# A nanobody against a phage tail completion protein

The target is a tail completion protein from an uncultured Caudovirales phage, possibly a single domain of it. The site takes in one face of a helix, the loop that follows, and two nearby strands.

Target sequence: MTITNAVRAVFDNQLASTADIPEIAFQNVPYVHAPGTPFIKATLTPTSTRLATMGDTPKQRYQGLYRLLVCVPEAEGVGVGYDLVDTLLARFPASLDITYNGQSVTVEYSEVGASFLDSPYYCTPITVAWYTYHQ

Starting nanobody: QVQLQESGGGLVQPGGSLRLSCAASGSIFSRDLVGWYRQAPGKQREPVAISASESRLTYAEPVKGRFTISRDNAQNKVYLQMNSLKPEDTAVYYCWLYSRSRSSSSWGQGTQVTVSS

Co-folded model of the target and the binder:
């Protein structure tokens, strides 16, 4: 079992189960969004693996980022994007433990980056830092 | 780091009401997110009610129309009014604060709500 694929499934399931969000462009899935509609791009990026010792039992600490890009048509104004960002921040709060299909992951923190124009969209990035332990 | 302390949980019969309170050790700014989450036995913690500002409130579908979140930023308090309680509302309820200036979350230790006859 690949831990990266298991962790991606945890986050993708958590995101997909969120109420009232637009279409999601999942990593490594061909996606062509309908023009003029909001969408979220989701990408998992493992950053490191390190040994962690918890008492006498060594474990591998895997960590990385789940990056969300919230894109809203510029004609709709920035308020729609802010509502989506707030929904996602509440979906991935720091210290949340998420389990899916036997894989557990902990959210370390969630950060909102500066919005930018990528016409015809206003896009706002969210970075969800995560970690998990594996033996 | 802002510390949060919940109070107001307890045992109540179906159809009853409870009001949960959350005291913050520091300032709650109007742009901060505040909310209530709950965790039932054997389930994962889930959002119940989120206040993104004093006027932007979001509720989980099972509690819409029954629960009301409110915030008093001047007193550093967050509240959850829970009406028409049902057995499925039984859970530990947690207060949550996301500080935009620090990009960080704070959680309370939780308060038990039990709804049974």
């Amino acid at each position: 079992m690949t831990i990266t694929n298991a962790v991606r499934a945890v986050f993708d399931n958590q995101l997909a189960s969120t109420a009232d969000i637009p279409e999601i462009a999942f990593q490594n899935v061909p996606y062509v969004h309908a023009p003029g509609t909001p969408f979220i791009k989701a990408t998992l990026t493992p950053t490191s693996t390190r040994l962690a010792t918890m008492g006498d039992t060594p474990k591998q600490r895997y960590q990385g980022l789940y990056r969300l890009l919230v894109c809203v048509p510029e004609a709709e104004g920035v308020g729609v994007g802010y509502d989506l960002v707030d929904t996602l921040l509440a979906r991935f709060p720091a210290s949340l433990d998420i389990t899916y299909n036997g894989q557990s992951v902990t959210v370390e923190y969630s950060e909102v980056g500066a919005s930018f124009l990528d016409s015809p969209y206003y896009c706002t990035p969210i970075t969800v830092a995560w970690y998990t332990y594996h033996q | 780091q802002v510390q949060l302390q919940e109070s107001g949980g307890g045992l109540v019969q179906p159809g009853g009401s409870l009001r949960l309170s959350c005291a913050a050790s520091g300032s709650i700014f109007s742009r901060d997110l505040v909310g209530w989450y709950r965790q039932a036995p054997g389930k994962q913690r889930e959002p119940v009610a989120i206040s993104a500002s004093e006027s932007r409130l979001t509720y989980a579908e099972p509690v819409k129309g029954r629960f009301t979140i409110s915030r008093d930023n001047a007193q550093n308090k967050v509240y959850l009014q829970m009406n028409s309680l049902k057995p499925e509302d039984t859970a530990v309820y947690y207060c949550w604060l996301y500080s935009r200036s620090r990009s960080s979350s704070s959680w309370g230790q939780g308060t038990q709500v039990t709804v049974s006859s």

Numbering runs sequentially along each chain rather than following an antibody scheme. All structures and binding effects here are computed, with no experimental measurement behind them.

In the starting model, the binder's Leu33, Ile50, Arg56, Tyr98 and Arg100 meet the target helix between Asp83 and Ala90. The binder's Tyr37, Trp96 and Trp107 gather around target Pro93, and its Gln44 reaches target Ile98 and Thr99. Each mutant is made from, and compared with, the best design so far, called the reference. Mutations are always in the binder.

## The helix face and the rim under CDR3

Changing isoleucine 50 to leucine is predicted to impair binding severely. Ile50, in CDR2, rests against target Ala90, and the leucine mutant has no reliable docked arrangement. The two side chains are isomers, so the fit here probably depends on shape as well as hydrophobicity.

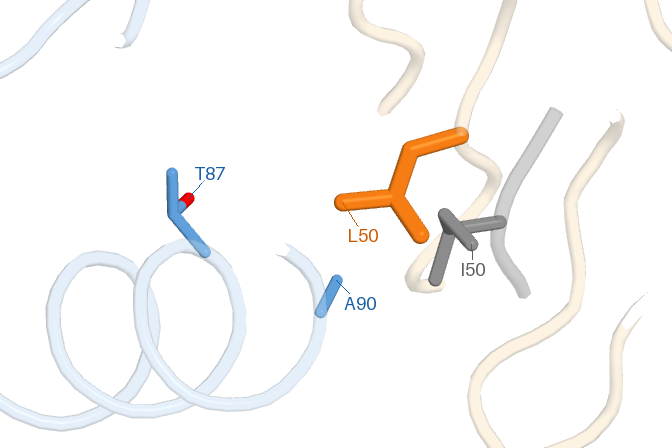
Isoleucine 50 to leucine near target Thr87 and Ala90, with the old side chain gray, the new one orange and target residues blue. The close-ups each come from a single predicted structure, whose polar contacts are dashed; the text counts only contacts that most of the models share.

A mutant combining serine 103 to leucine with serine 105 to arginine ranks far lower. In CDR3, Ser103 grazes target Ser110 and Glu111, while Ser105 brushes target Pro93 and Ala94. With both enlarged, the complex cannot be placed with confidence. Crowding is plausible, but either mutation could be responsible.

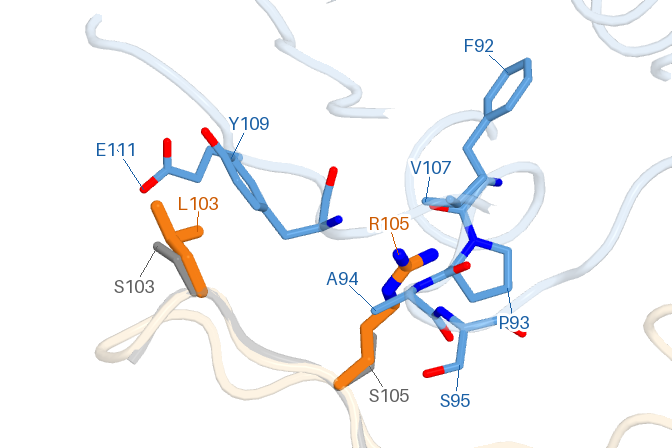
Serine 103 to leucine and serine 105 to arginine, laid onto the reference pose near target Pro93, Ala94 and Glu111.

Arginine 56 to threonine, together with serine 103 to tyrosine, comes out far behind in the prediction. Arg56, in CDR2, lies against target Asp83 and forms a salt bridge with it, which short, neutral threonine cannot do. Tyrosine also adds a bulky ring at the rim. The docking becomes uncertain, and the two effects cannot be separated.

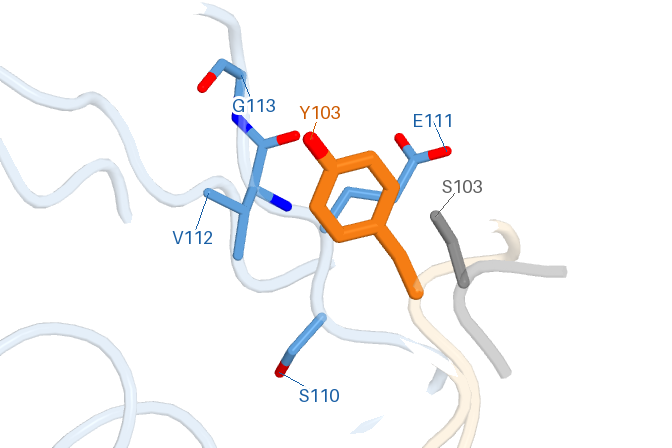
Serine 103 to tyrosine, laid onto the reference pose beside target Ser110 to Gly113.

With serine 103 to lysine alone, the mutant ranks higher and becomes the reference. Lysine touches target Ser110 and Glu111 as lightly as serine does and extends to Val112, while the binder's Tyr98 loses its hydrogen bond to the target's Ser110 backbone. A positive charge near Glu111 may help, though no salt bridge is modelled.

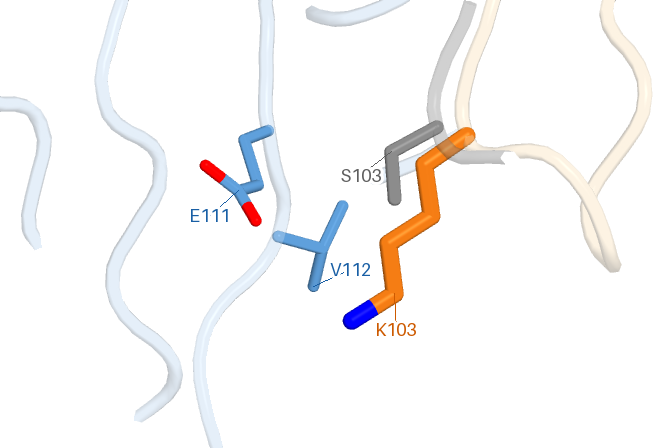
Serine 103 to lysine beside target Glu111 and Val112.

Pairing isoleucine 50 to threonine with tyrosine 98 to arginine is expected to hurt badly. Ile50 covers target Ala90, and Tyr98, in CDR3, covers target Leu89. No dependable pose remains, perhaps because both replacements bring polar groups to a nonpolar patch.

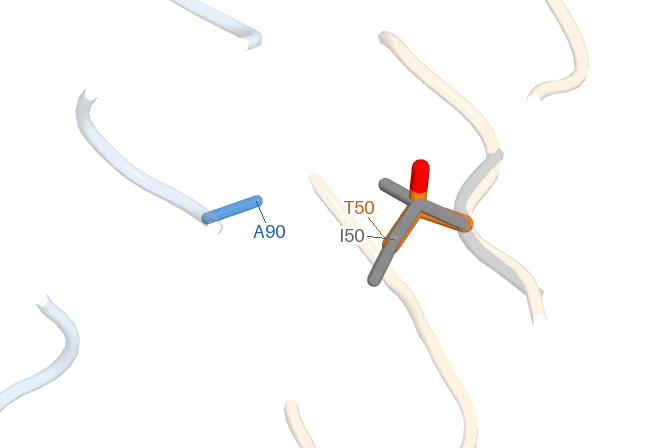
Isoleucine 50 to threonine, laid onto the reference pose at target Ala90.

Serine 30 to aspartate with lysine 103 to glutamine comes out far ahead in the prediction, and both are carried forward. Position 30, in CDR1, has no lasting contact with the target before or after. Where lysine only grazes the strand, glutamine settles against target Glu111 and Val112 and hydrogen-bonds to the Val112 backbone. The bond from binder Tyr98 to target Ser110 also returns. An amide suits an exposed strand backbone, making glutamine the likelier cause, although it is not tested alone.

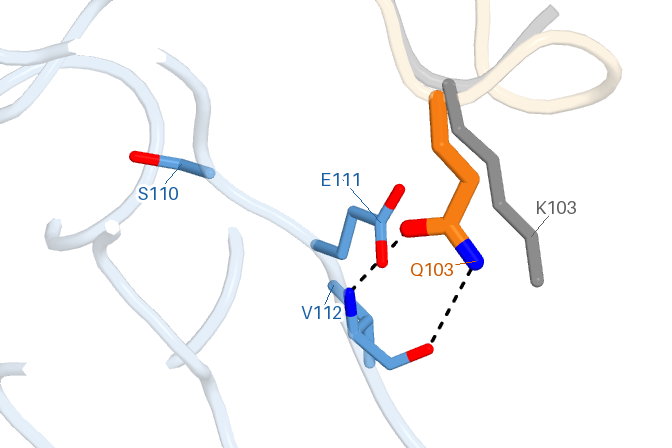
Lysine 103 to glutamine against target Ser110, Glu111 and Val112.

## The helix aspartates

Mutating arginine 56 to tyrosine ranks lower. In this reference, Arg56 forms salt bridges with both Asp83 and Asp86 of the target. Tyrosine still leans on Asp83 and gains a hydrogen bond to target Thr87, but the charge pairing goes, as does the packing of binder Gln103 on target Val112. A neutral hydrogen bond seems an incomplete substitute on this acidic surface.

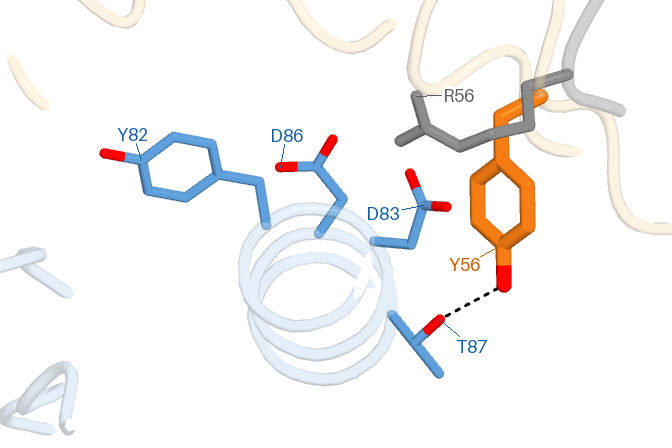
Arginine 56 to tyrosine among target Tyr82, Asp83, Asp86 and Thr87.

Leucine 33 to isoleucine plus arginine 100 to tyrosine is predicted to impair binding greatly. At position 33, in CDR1, isoleucine keeps leucine's contacts with target Asp86 and Leu89. At position 100, in CDR3, the salt bridge to Asp86 gives way to a hydrogen bond and packing on Leu89. Binder Gln44 also slips off target Ile98. The lost charge is a reasonable suspect, but the altered branching at 33 may matter too.

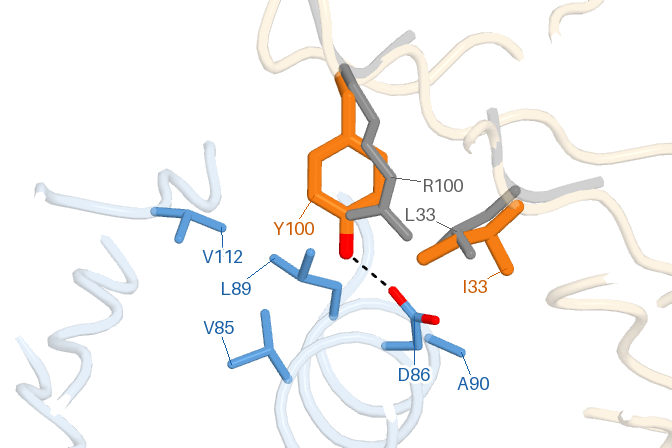
Arginine 100 to tyrosine and leucine 33 to isoleucine around target Asp86 and Leu89.

The mutant with arginine 56 to proline and arginine 100 to leucine falls far behind in the prediction and has no trustworthy pose. It removes the binder's salt bridges to target Asp83 and Asp86 together, probably leaving those charges poorly compensated. Proline may also distort CDR2.

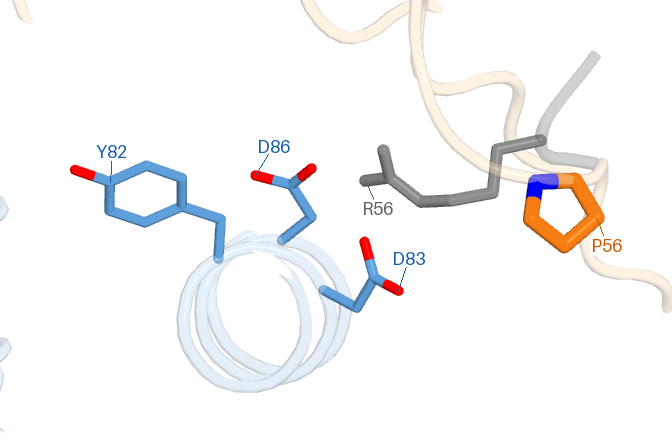
Arginine 56 to proline, laid onto the reference pose near target Tyr82, Asp83 and Asp86.

## Between the helix and the strand

Leucine 33 to lysine and glutamine 103 to histidine together rank much lower, with the docking unresolved. Lysine puts a charge where Leu33 meets target Asp86 and the nonpolar Leu89. Histidine's rigid ring may not reproduce glutamine's bond to the target's Val112 backbone. Either could account for the drop.

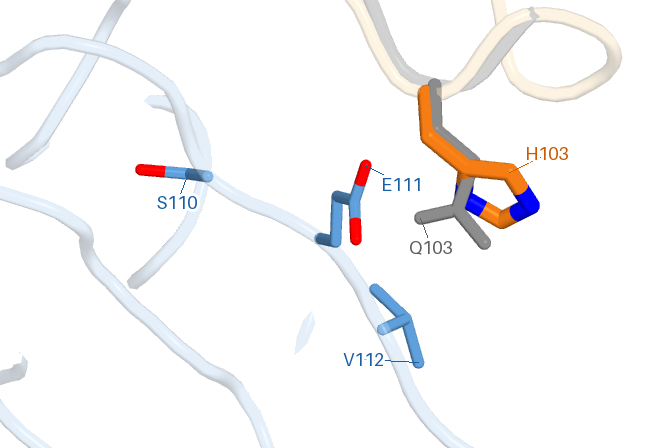
Glutamine 103 to histidine, laid onto the reference pose beside target Ser110, Glu111 and Val112.

Combining leucine 33 to serine with tyrosine 98 to glutamate is expected to hurt greatly. Both original side chains lie on target Leu89, and Tyr98 also bonds to the target's Ser110 backbone. The model finds no convincing placement, plausibly because Leu89 loses its cover and a negative charge arrives near target Asp86 and Glu111.

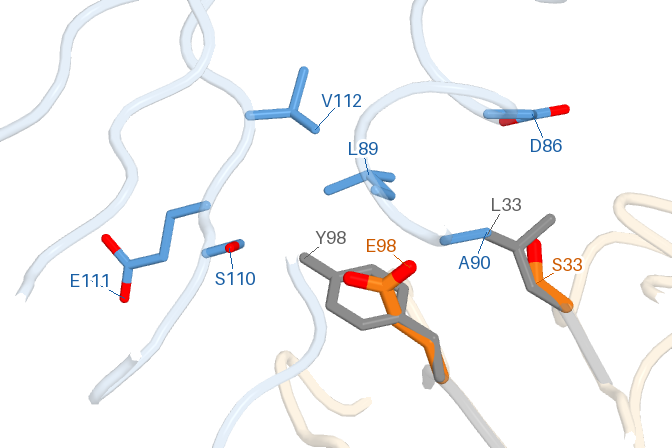
Tyrosine 98 to glutamate and leucine 33 to serine, laid onto the reference pose near target Asp86, Leu89 and Ser110.

Phenylalanine 29 to histidine with arginine 100 to lysine is predicted to improve binding, and this mutant becomes the reference. Neither residue at position 29, in CDR1, holds a steady contact with the target. Lysine preserves the salt bridge to target Asp86. The contacts do not explain the gain, but they suggest that either basic residue can serve at 100.

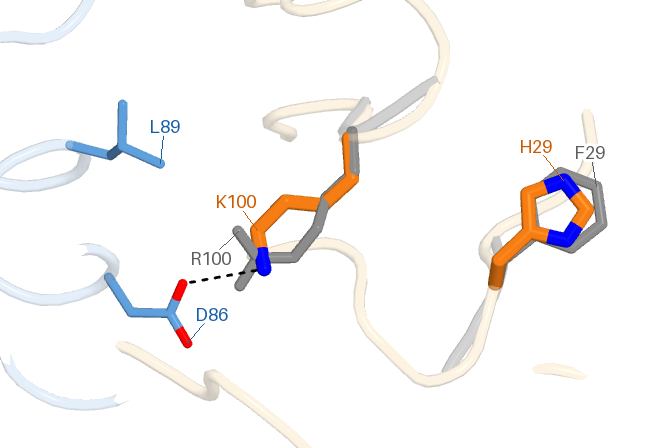
Arginine 100 to lysine and phenylalanine 29 to histidine, with target Asp86 and Leu89.

## The loop at Pro93 and the helix at Asp83

On its own, serine 105 to glutamine ranks far lower. Ser105 only skims target Pro93 and Ala94, yet replacing it leaves the pose uncertain. There may be little room here, or serine may support the shape of CDR3.

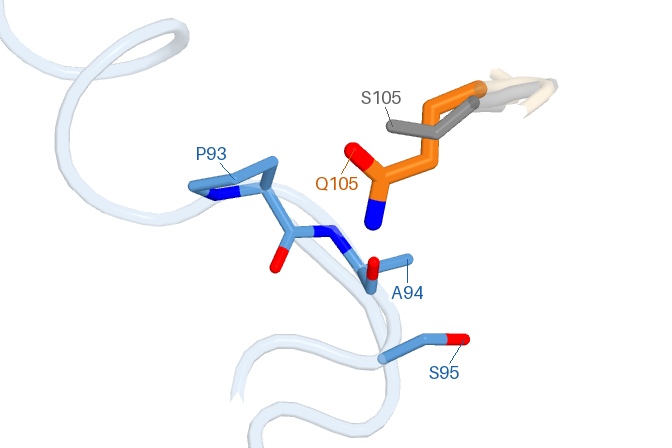
Serine 105 to glutamine, laid onto the reference pose by target Pro93, Ala94 and Ser95.

A large loss of binding is predicted for arginine 56 to lysine with serine 105 to isoleucine. Lysine keeps the charge that pairs with target Asp83, but isoleucine again enlarges the residue beside the target loop, and no reliable complex emerges. Since a change at 105 can do this alone, the mutant says little about lysine at 56.

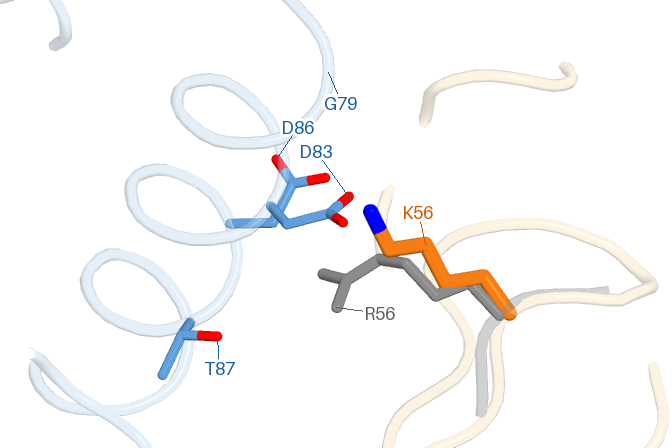
Arginine 56 to lysine, laid onto the reference pose near target Asp83, Asp86 and Thr87.

## The patch at Leu89 and Ala90

Leucine 33 to isoleucine with tyrosine 98 to leucine comes out far behind in the prediction, without a settled pose. Both residues facing target Leu89 stay hydrophobic, but their shapes change and the hydroxyl available to the target's Ser110 backbone disappears. Hydrophobicity alone appears insufficient.

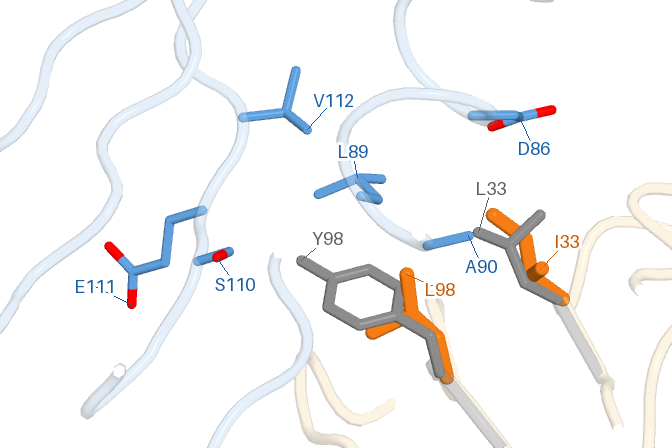
Tyrosine 98 to leucine and leucine 33 to isoleucine, laid onto the reference pose near target Leu89 and Ser110.

The pairing of leucine 33 to isoleucine and isoleucine 50 to methionine ranks much lower. Ile33 still meets target Asp86 and Leu89, while Met50 keeps target Ala90 and adds Thr87. With the contacts retained, the drop has no evident cause, though a poorer fit is possible.

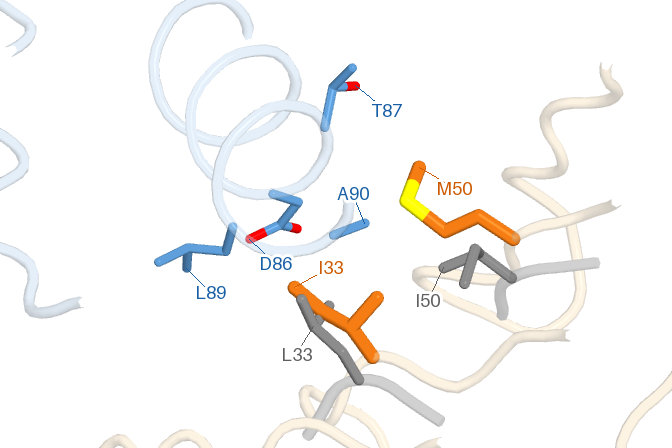
Leucine 33 to isoleucine and isoleucine 50 to methionine over target Asp86, Thr87, Leu89 and Ala90.

Arginine 31 to lysine alongside tyrosine 98 to glutamine is expected to hurt severely, and the docking is unreliable. Arg31, in CDR1, has no consistent target contact, so suspicion falls on position 98. Glutamine can hydrogen-bond, but lacks the ring that lies on target Leu89 while reaching toward Ser110.

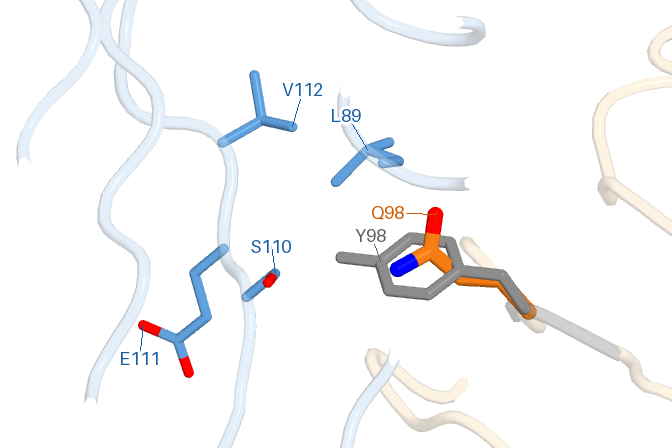
Tyrosine 98 to glutamine, laid onto the reference pose between target Leu89 and Ser110 to Val112.

Leucine 33 to phenylalanine with tyrosine 98 to glutamine also ranks far lower. The ring at 98 is gone, and adding one at 33, where leucine meets target Asp86 and Leu89, does not restore a credible pose. Phenylalanine may itself be too bulky there.

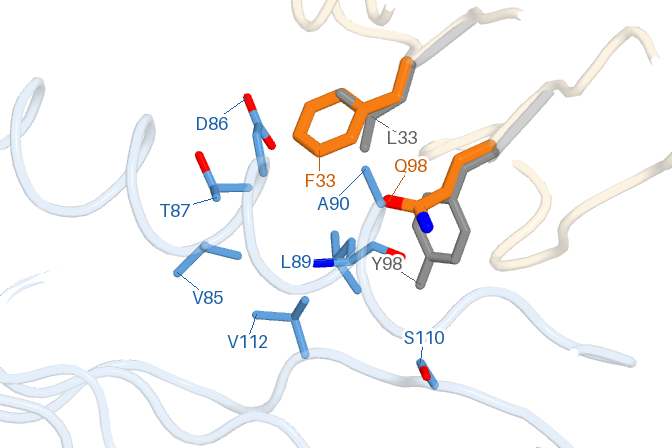
Tyrosine 98 to glutamine and leucine 33 to phenylalanine, laid onto the reference pose near target Asp86, Leu89 and Ser110.

## The resulting complex

The best design carries phenylalanine 29 to histidine, serine 30 to aspartate, arginine 100 to lysine and serine 103 to glutamine. It ranks far higher than the starting nanobody, and its interface is predicted with confidence.

Its sequence: QVQLQESGGGLVQPGGSLRLSCAASGSIHDRDLVGWYRQAPGKQREPVAISASESRLTYAEPVKGRFTISRDNAQNKVYLQMNSLKPEDTAVYYCWLYSKSRQSSSWGQGTQVTVSS

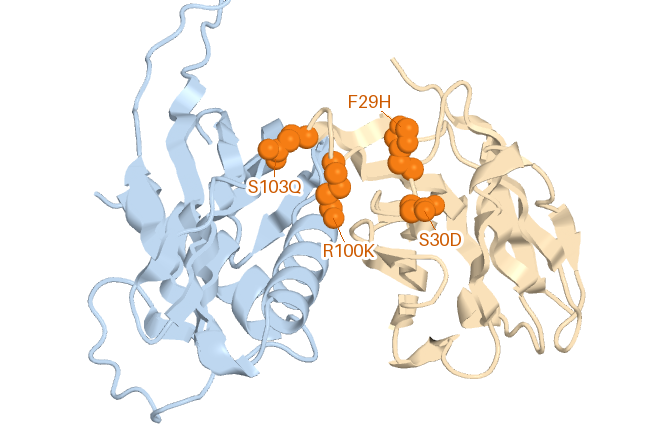
The whole complex, with the target pale blue, the binder pale orange and side chains that differ from the start as orange spheres.

## What the target wants

The predictions favor positive charge against the helix aspartates: binder Arg56 at target Asp83, and lysine or arginine at binder position 100 facing Asp86. Over target Leu89 and Ala90, they favor the binder's Leu33, Ile50 and Tyr98, the last also bonding to the Ser110 backbone. Even conservative replacements fare poorly on this patch, although 33 and 98 are only ever changed alongside other positions.

At the strand, the preferred residue is glutamine at binder position 103, hydrogen-bonded to the target's Val112 backbone. The binder's Tyr37, Trp96 and Trp107 around target Pro93, and its Gln44 at target Ile98 and Thr99, complete the modelled interface but are never varied. The predictions argue against removing the basic side chains, reshaping the nonpolar patch, or enlarging binder Ser105 beside the target loop.